How does an antibody grip a surface where exposed hydrophobic side chains lie among charges of both signs? This site on a DUF3630 family protein from Carboxylicivirga offers a tyrosine, a proline and acidic residues in its loops, with leucines and a lysine on the neighbouring helices. Covering the nonpolar groups is generally favourable, but polar groups stripped of their water need new partners.

Target sequence: MDLNIIFATMNKTSGDISELIKAHIQALDPYAEVIILFPQGTGLHEEIQVYVFTNEKVDFSLEQQYMDARYKVEIQSGQSLSLYTYSKEEWHQQFSETPIYQRVHCEGVCL

Starting antibody Fv: VH: QVQLQESGPGLVKPSETLSLTCTVSGFSISYGPWHWVRQAPGKGLEWLGVINDGRNTHYNTPFTSRLTISVDTSKNQFSLKLSSVTAADTAVYYCARPSISYLDHWGQGTLVTVSS VL: EIVLTQSPDFQSVTPKEKVTITCRASQSTSAPVHWYQQKPDQSPKLLIKHTSTLESGIPSRFSGSGSGTDFTLTINSLEAEDAATYYCQQVYNKRFTFGQGTKLEIK

In silico complex, binder last:
């Protein structure tokens, strides 16, 4: 197996996953704020974290739509995702002084 | 529980600016999207625009040069200004809020007539 | 920009009959379609969200389906109270688009 082909495939998959997240998550929830935390290190063996900040709290029906969207991204990219959903009010009012809030907003990639 | 109510003049003269306010209760306007939609008499629904998180606006293409949507967080209100109006701008104007990508909360609507 | 085209524009229907309204998007996206009912002199009311999920309190005679560019709203046994105008709606690139509407009247 050609190492250059493997490397190019890995890079394409990383770039594609941001576009896949945009295509599936933002199509479902267009006004949500979406932030991606990419794993440190090699990336392919660590789980990508996607934070979605919604207008309202997630109910059962919306949770199912998000799980379907995550599954589609995982199938098309070949990579595992962790998906975390918060309402914007909850996130900015209750979590603003936590370490995870700072990490998400300092290290995350906004879509 | 979330309630939206439009207010403003029902009559506006041609070439002037149409100005409406939506008062929101039961939810803070500081977060999320807030929409204006209108409906000319006997016609369909026409989306005008949205303000998201108090600052990010998106307007329907025909209105980009005439429409301003803004918020007043101290009064929990958001507003519509539509400049240079003509009789074609006569419509019922609704303010609305989506949960995600659908509008599940609507004001009662206010008729604005553009006439000399 | 997305254009949503509904069919038919108008239909006169008999109670208890099945009614199907179509909504065709000008291009395919991953976005769902939502359906609204509007009675005269009233604000629009959400019926179907996420293409096929009934809003709370909506009778089970309403159903929605579709994907890609083709979406439908079905009323399986029309009631007199269902006389209204129906709109489909989608969001693409943060912009809302409504279909032109379908008016249903009772014969």
């Amino acid at each position: 197996m050609d190492l250059n082909i493997i490397f190019a495939t890995m890079n394409k998959t990383s770039g594609d996953i941001s576009e896949l997240i945009k295509a599936h998550i933002q199509a479902l929830d267009p006004y949500a704020e979406v932030i991606i935390l990419f794993p440190q290190g090699t990336g392919l063996h660590e789980e990508i974290q996607v934070y979605v900040f919604t207008n309202e709290k997630v109910d059962f029906s919306l949770e199912q739509q998000y799980m379907d969207a995550r599954y589609k991204v995982e199938i098309q990219s070949g990579q595992s995702l962790s998906l975390y959903t918060y309402s914007k009010e909850e996130w900015h009012q209750q979590f603003s002084e936590t370490p995870i809030y700072q990490r998400v907003h300092c290290e995350g990639v906004c879509l | 529980q979330v309630q939206l109510q439009e207010s403003g003049p029902g009559l506006v003269k041609p070439s002037e600016t149409l100005s409406l306010t939506c008062t929101v209760s039961g939810f803070s306007i500081s977060y999320g999207p807030w929409h204006w939609v209108r409906q000319a008499p006997g016609k369909g629904l026409e989306w005008l625009g949205v303000i998201n998180d108090g600052r990010n606006t998106h307007y329907n293409t025909p209105f980009t040069s005439r429409l301003t949507i803004s918020v007043d967080t101290s009064k929990n209100q958001f507003s519509l200004k539509l400049s240079s109006v003509t009789a074609a701008d006569t419509a019922v104007y609704y303010c609305a809020r989506p949960s995600i990508s659908y509008l599940d909360h609507w004001g009662q609507g206010t008729l604005v007539t553009v006439s000399s | 920009e997305i254009v949503l085209t509904q069919s038919p524009d108008f239909q006169s229907v008999t109670p208890k009959e099945k009614v199907t309204i179509t909504c065709r998007a000008s291009q395919s996206t991953s976005a769902p379609v939502h359906w609204y009912q509007q009675k005269p002199d009233q604000s629009p009311k959400l019926l179907i969200k996420h293409t096929s999920t009934l809003e709370s309190g909506i009778p089970s005679r309403f159903s929605g389906s579709g994907s890609g560019t083709d979406f439908t709203l079905t009323i399986n046994s029309l009631e007199a109270e269902d006389a209204a105008t129906y709109y489909c709606q989608q969001v693409y690139n943060k912009r809302f688009t409504f279909g032109q509407g379908t008016k249903l009247e009772i014969k």

Every structure and every verdict on binding here comes from computation rather than measurement. Residues are numbered sequentially along each chain, not by an antibody scheme.

At the outset, heavy-chain P33, H35, V50 and N52 and light-chain K94 and F96 surround target Y31. Heavy-chain D53 forms a salt bridge with target K88, and the heavy chain's own Y31 lies against target K88, E89, H92 and Q93. Each variant is built on the best design so far, the incumbent, and compared with it.

With light-chain S30→L in CDR-L1, the predicted interface is better than that of the starting design. Serine only grazes target A23, H24 and A27, whereas leucine rests against A23 and H24, so added nonpolar contact with this helix probably explains the gain. The heavy chain also adjusts, gaining backbone hydrogen bonds to target N55 and E56 while losing the bonds from its N52 to target K88 and its S99 to target E56. This variant becomes the incumbent.

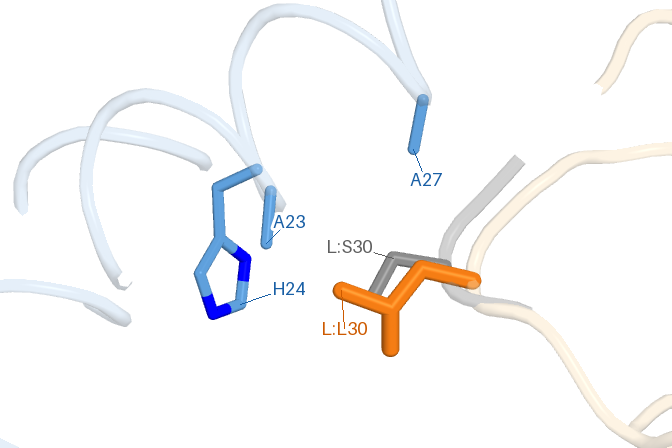
Light-chain S30→L beside target A23, H24 and A27, with the old side chain gray, the new one orange and target residues blue. Here and below, any dashes link polar atoms that lie close in one sampled model; the text counts only contacts that most of the models share.

With heavy-chain G32→P in CDR-H1 and P98→T in CDR-H3, the modelled hold on the target loosens. Glycine's backbone hydrogen bond to target N55 disappears, as does the one from heavy-chain I100 to target E56. Threonine meets target Y31 and heavy-chain R97 gains a salt bridge to target E56, but these do not compensate. Adding one proline and removing another may reshape both loops, and neither mutation is kept.

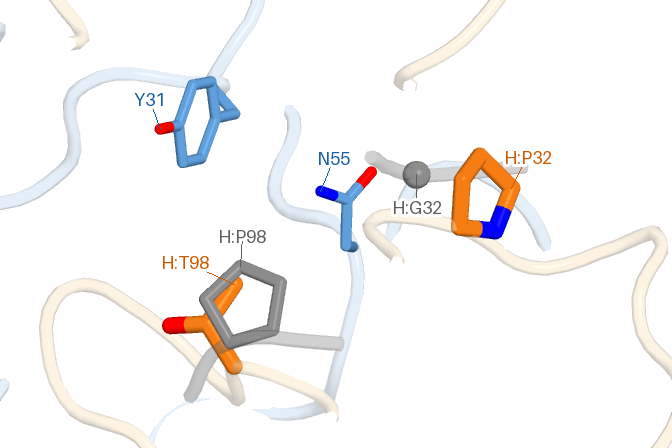
Heavy-chain G32→P and P98→T with target Y31 and N55.

Under heavy-chain P33→L in CDR-H1 and light-chain L30→Q, predicted affinity falls sharply. In the incumbent, the proline contacts target Y31 and N55, and the leucine covers target A23 and H24. The variant cannot be placed reliably on the target, so crowding at the first position and lost hydrophobic contact at the second are only conjectures. The incumbent stays.

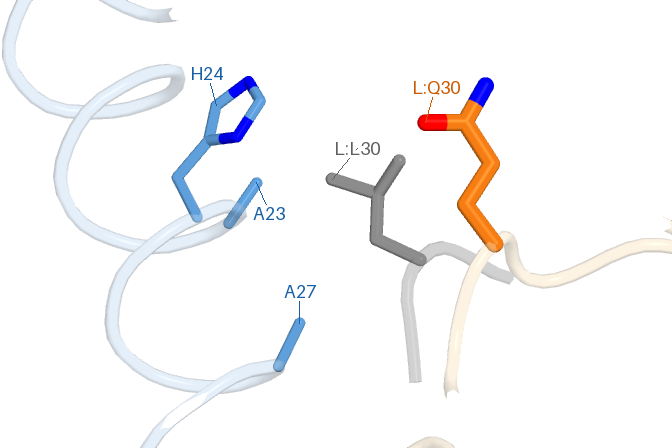
Light-chain L30→Q, laid onto the earlier design's pose, near target A23, H24 and A27.

Heavy-chain N52→Y in CDR-H2 and light-chain K94→E in CDR-L3 give a computed interface worse than the incumbent's. Both new residues still lie against target Y31, but two hydrogen bonds to the target backbone vanish: asparagine's to Y31 and lysine's to P30. Glutamate cannot donate to a backbone carbonyl as lysine can, which may contribute to the decline. The pair is set aside.

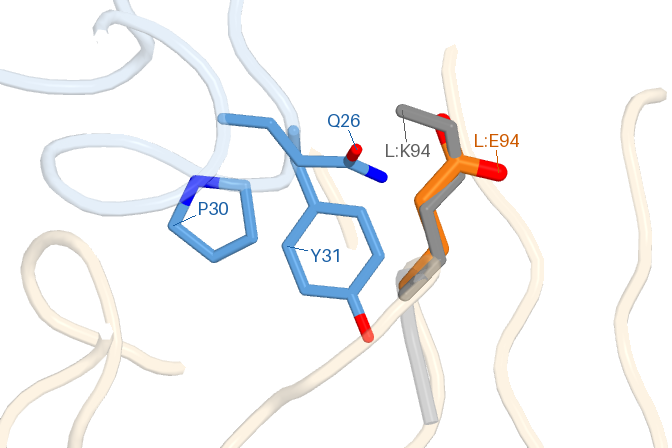
Light-chain K94→E with target Q26, P30 and Y31.

With heavy-chain P33→A and, in CDR-H3, I100→K, the binder's grip is predicted to tighten. Alanine keeps the contact with target Y31 and gives up target N55, which now hydrogen-bonds to heavy-chain N52. Lysine retains isoleucine's contacts with target D29 and E56 and extends to L28 and L62. It forms no salt bridge, so its long hydrocarbon stem may matter more than its charge. The credit cannot be divided, and both mutations carry forward.

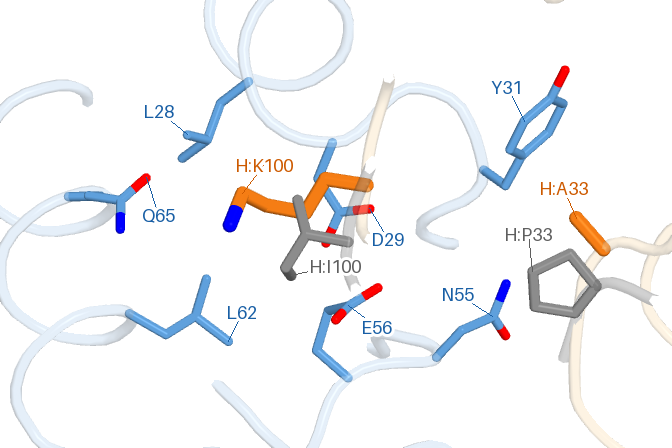
Heavy-chain I100→K and P33→A among target L28, D29, Y31, N55, E56 and L62.

Under heavy-chain N52→D and light-chain F96→W in CDR-L3, expected affinity drops steeply. Both original residues touch target Y31, and the asparagine also hydrogen-bonds to its backbone and to target N55. No dependable bound structure emerges to explain the result, although a new charge and a larger ring could each disturb the tyrosine's surroundings. Neither is adopted.

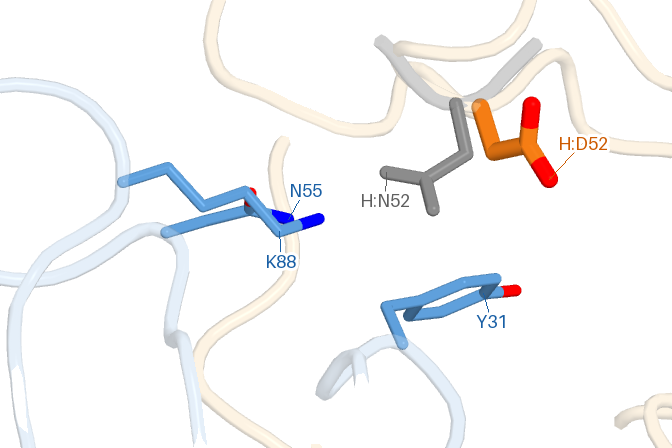
Heavy-chain N52→D with target Y31, N55 and K88.

For light-chain L30→I, the predicted interface is about equal to the incumbent's. Isoleucine covers target A23 and H24 as leucine does and adds A27, with no evident benefit. The helix face seems to accept either aliphatic shape, and leucine remains.

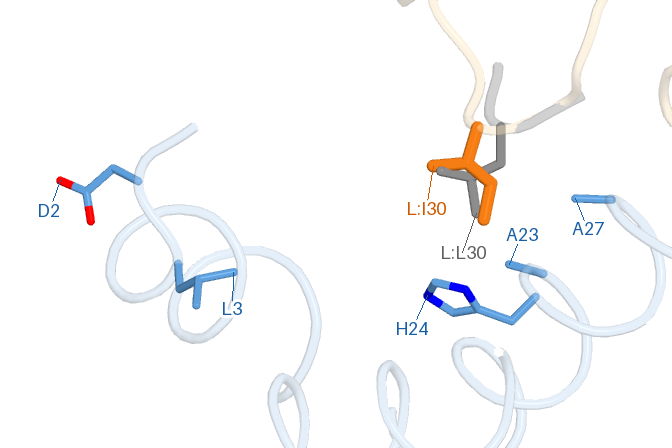
Light-chain L30→I against target A23, H24 and A27.

With heavy-chain N52→W, the modelled hold is essentially unchanged. Tryptophan stays against target Y31 but lacks asparagine's hydrogen bonds to that residue's backbone and to target N55. Either those bonds are worth little or the broad ring makes up for them. Asparagine stays, though this tolerance hints that light-chain K94→E is the costlier half of its earlier pair.

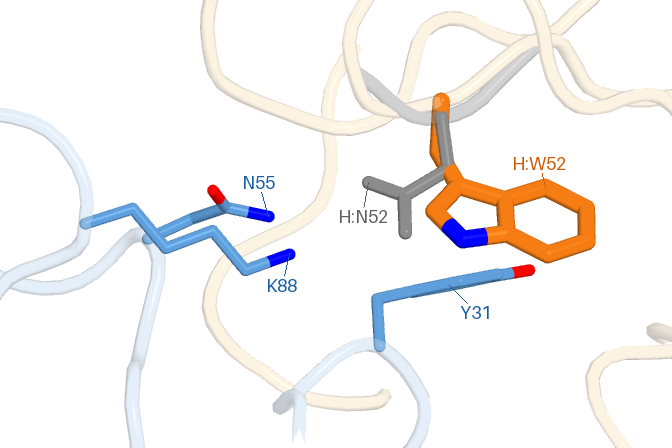
Heavy-chain N52→W beside target Y31, N55 and K88.

Under heavy-chain Y31→T in CDR-H1, computed affinity moves far downward. The incumbent's tyrosine lies across target K88 and E89, while the threonine variant has no trustworthy placement. Because this mutation stands alone, the loss can be assigned to it: a short, branched side chain probably cannot span the helix surface that the ring covers. Tyrosine is retained.

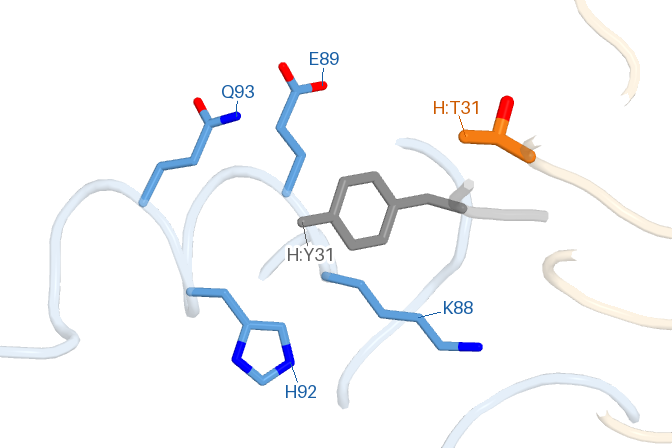
Heavy-chain Y31→T with target K88, E89, H92 and Q93.

Heavy-chain D53→S in CDR-H2 and light-chain V91→I in CDR-L3 yield a much poorer predicted interface. Aspartate's packing and salt bridge with target K88 shrink to a hydrogen bond from serine. Isoleucine keeps valine's contact with target P30 and adds target Y31. The lost charge pair is a plausible cause, although extra bulk beside the tyrosine cannot be excluded. The incumbent stands.

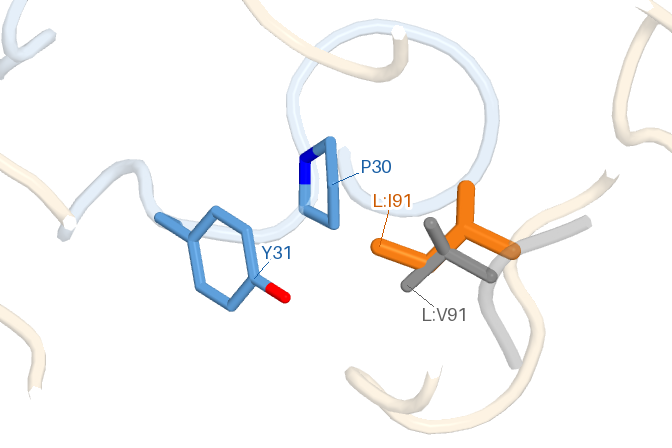
Light-chain V91→I beside target P30 and Y31.

With heavy-chain N52→V and light-chain S28→Y in CDR-L1, the grip is expected to stay about the same. Valine keeps the contact with target Y31 without asparagine's hydrogen bonds, and heavy-chain D53 takes over as a partner for target N55. The new tyrosine only brushes target I6, where serine has no stable contact. The changes appear to balance or matter little, and neither is kept.

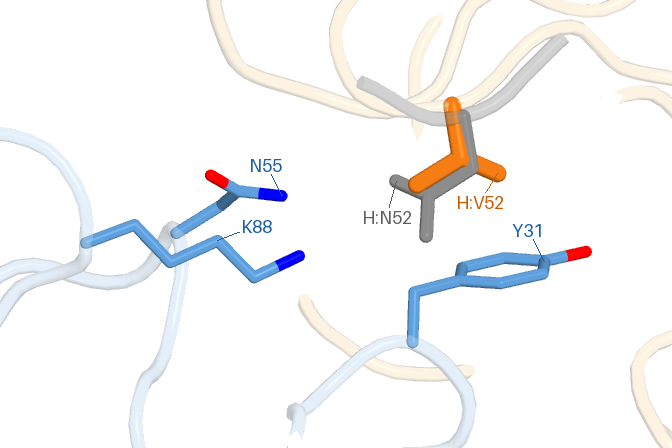
Heavy-chain N52→V near target Y31, N55 and K88.

Under heavy-chain G32→K and K100→L, predicted affinity moves upward. The glycine, by now scarcely touching target N55, gives way to a lysine that forms a salt bridge with target E56. Leucine preserves the outgoing lysine's contacts with target L28, D29, E56 and L62, including the backbone hydrogen bond, so those contacts need no positive charge. The new salt bridge is an attractive explanation, but neither mutation is tested alone. Both enter the incumbent.

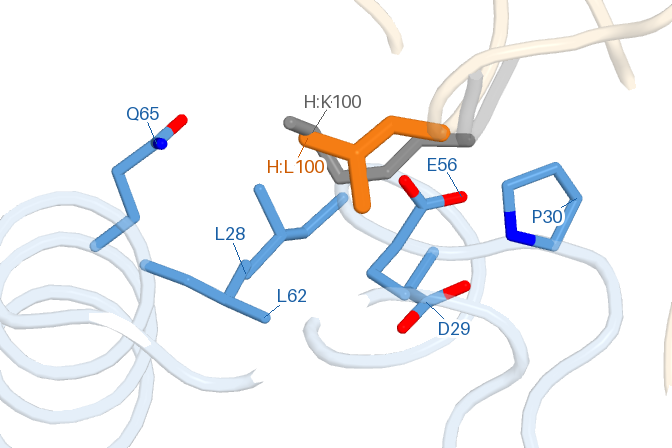
Heavy-chain K100→L among target L28, D29, P30, E56, L62 and Q65.

For heavy-chain D53→T with light-chain F96→Y, the modelled interface is worse than the incumbent's. Threonine, like serine, offers target K88 a hydrogen bond in place of a salt bridge. The new tyrosine meets target Y31 as phenylalanine does, while heavy-chain N52 loses its bond to that residue's backbone. Suspicion again falls on the missing negative charge, though the added ring hydroxyl may also matter. The variant is dropped.

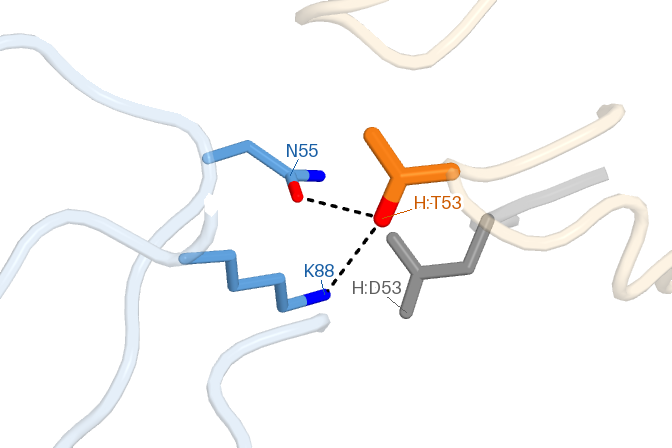
Heavy-chain D53→T with target N55 and K88.

With light-chain P32→M in CDR-L1 and H50→Q in CDR-L2, the computed hold is about level. Glutamine turns histidine's marginal contact with target Q65 into a hydrogen bond. Methionine, however, loses proline's faint touch on target A27, and heavy-chain L100 comes off target L28. Small gains and losses may cancel, and the incumbent remains.

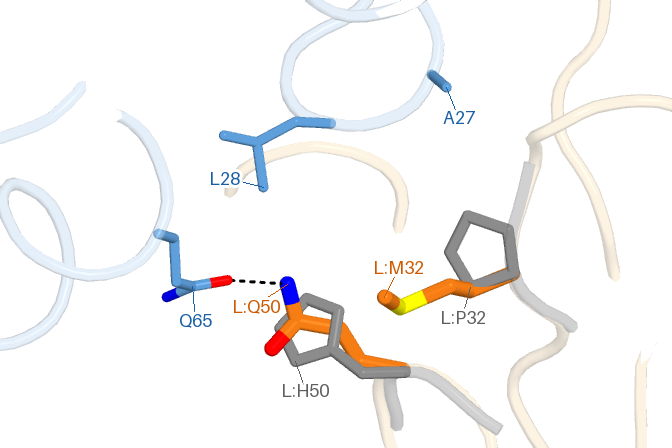
Light-chain H50→Q and P32→M near target A27, L28 and Q65.

Under heavy-chain S99→I in CDR-H3 and light-chain L30→V, predicted affinity hardly moves. Isoleucine forfeits serine's hydrogen bond to target E56, and the shorter valine keeps target H24 but loses A23. Meanwhile light-chain A31 settles against target A27 and light-chain H50 bonds to target Q65, perhaps making up the difference. Neither mutation carries forward.

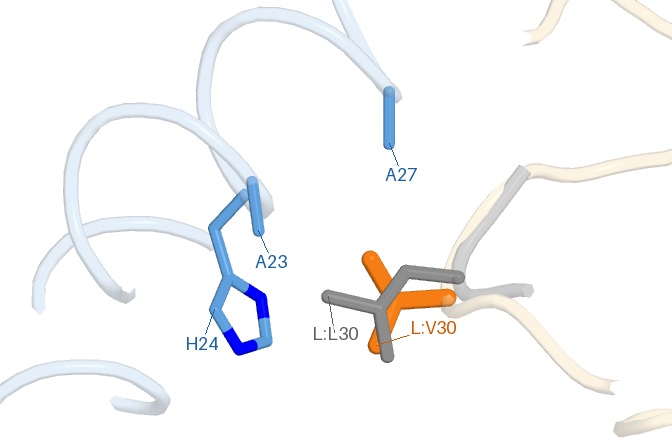
Light-chain L30→V beside target A23, H24 and A27.

Heavy-chain L100→W with light-chain F96→L gives a predicted interface on a par with the incumbent's. Tryptophan keeps all the contacts of the leucine it replaces and reaches target Q65 and Y66, while the light-chain leucine loses phenylalanine's contact with target Y31. A gain may offset a loss, or both may be minor. The incumbent is unchanged.

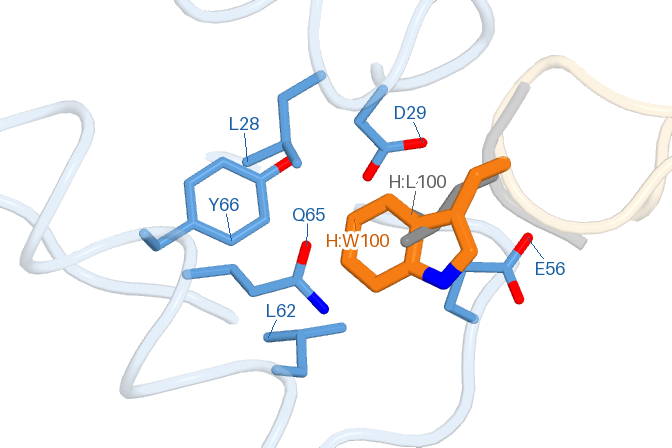
Heavy-chain L100→W among target L28, D29, E56, L62, Q65 and Y66.

With heavy-chain N52→D and light-chain K94→H, the modelled grip weakens. Aspartate loses both of asparagine's hydrogen bonds and only skims target Y31. Histidine still bonds to the backbone of target P30 but gives up lysine's contacts with target Y31, from which light-chain F96 also separates. New contacts from heavy-chain H35 and P98 apparently fail to repair the enclosure around that tyrosine, and the pair is discarded.

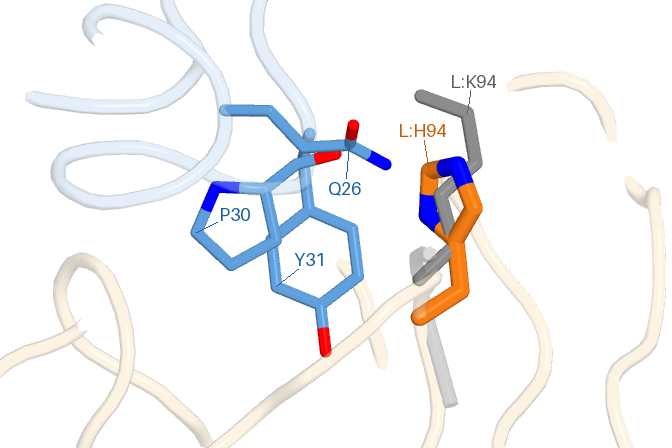
Light-chain K94→H with target Q26, P30 and Y31.

Under heavy-chain V50→Y and D53→A, both in CDR-H2, expected affinity falls a long way. Alanine abandons target K88 altogether and merely grazes N55. Tyrosine touches target Y31 as valine does, but light-chain K94 loses its packing and backbone hydrogen bond there, suggesting that the larger ring rearranges the pocket. Either disruption could be costly, and the incumbent stays.

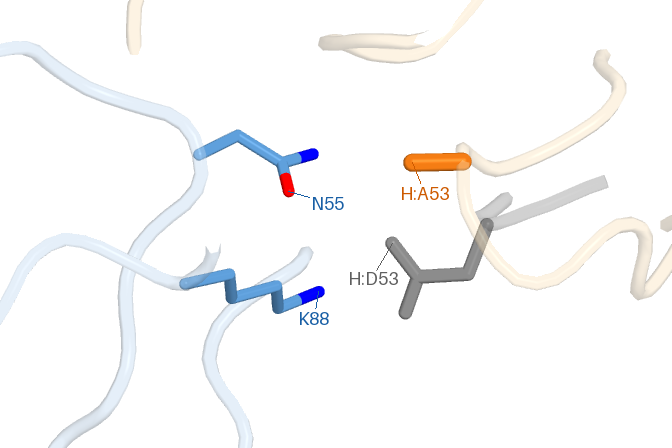
Heavy-chain D53→A beside target N55 and K88.

The best design overall carries light-chain S30→L and heavy-chain G32→K, P33→A and I100→L, the last reached by way of lysine. It is predicted to bind far better than the starting design, and its interface is modelled with confidence.

Its sequence: VH: QVQLQESGPGLVKPSETLSLTCTVSGFSISYKAWHWVRQAPGKGLEWLGVINDGRNTHYNTPFTSRLTISVDTSKNQFSLKLSSVTAADTAVYYCARPSLSYLDHWGQGTLVTVSS VL: EIVLTQSPDFQSVTPKEKVTITCRASQSTLAPVHWYQQKPDQSPKLLIKHTSTLESGIPSRFSGSGSGTDFTLTINSLEAEDAATYYCQQVYNKRFTFGQGTKLEIK

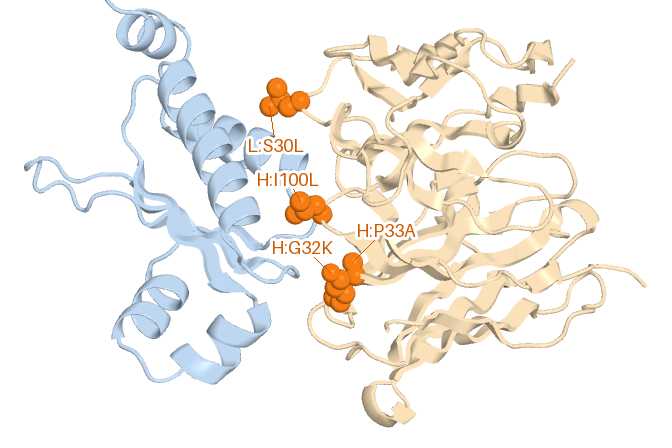
The whole final complex, with the target pale blue, the binder pale orange and side chains that differ from the start as orange spheres.

The predictions favour a binder that closely surrounds target P30 and Y31, using heavy-chain A33, H35, V50, N52 and S101 and light-chain V91, K94 and F96. Heavy-chain position 52 accepts neutral residues as different as asparagine, valine and tryptophan. Variants that put aspartate there, replace light-chain K94, or enlarge heavy-chain positions 33 or 50 or light-chain positions 91 or 96 all fare worse, though always alongside a second mutation.

Around this centre, the models favour the aromatic ring of heavy-chain Y31 across target K88 and E89, where threonine is best avoided. They also favour two charge pairs: heavy-chain D53 with target K88, and heavy-chain K32 with target E56. Every variant lacking that aspartate declines, as does the one with proline at heavy-chain position 32, again in paired mutations. The nonpolar patches appear more forgiving of shape, favouring leucine or a similar aliphatic residue at light-chain position 30 against target A23 and H24, and a side chain at heavy-chain position 100 with enough hydrophobic reach to meet target L28 and L62.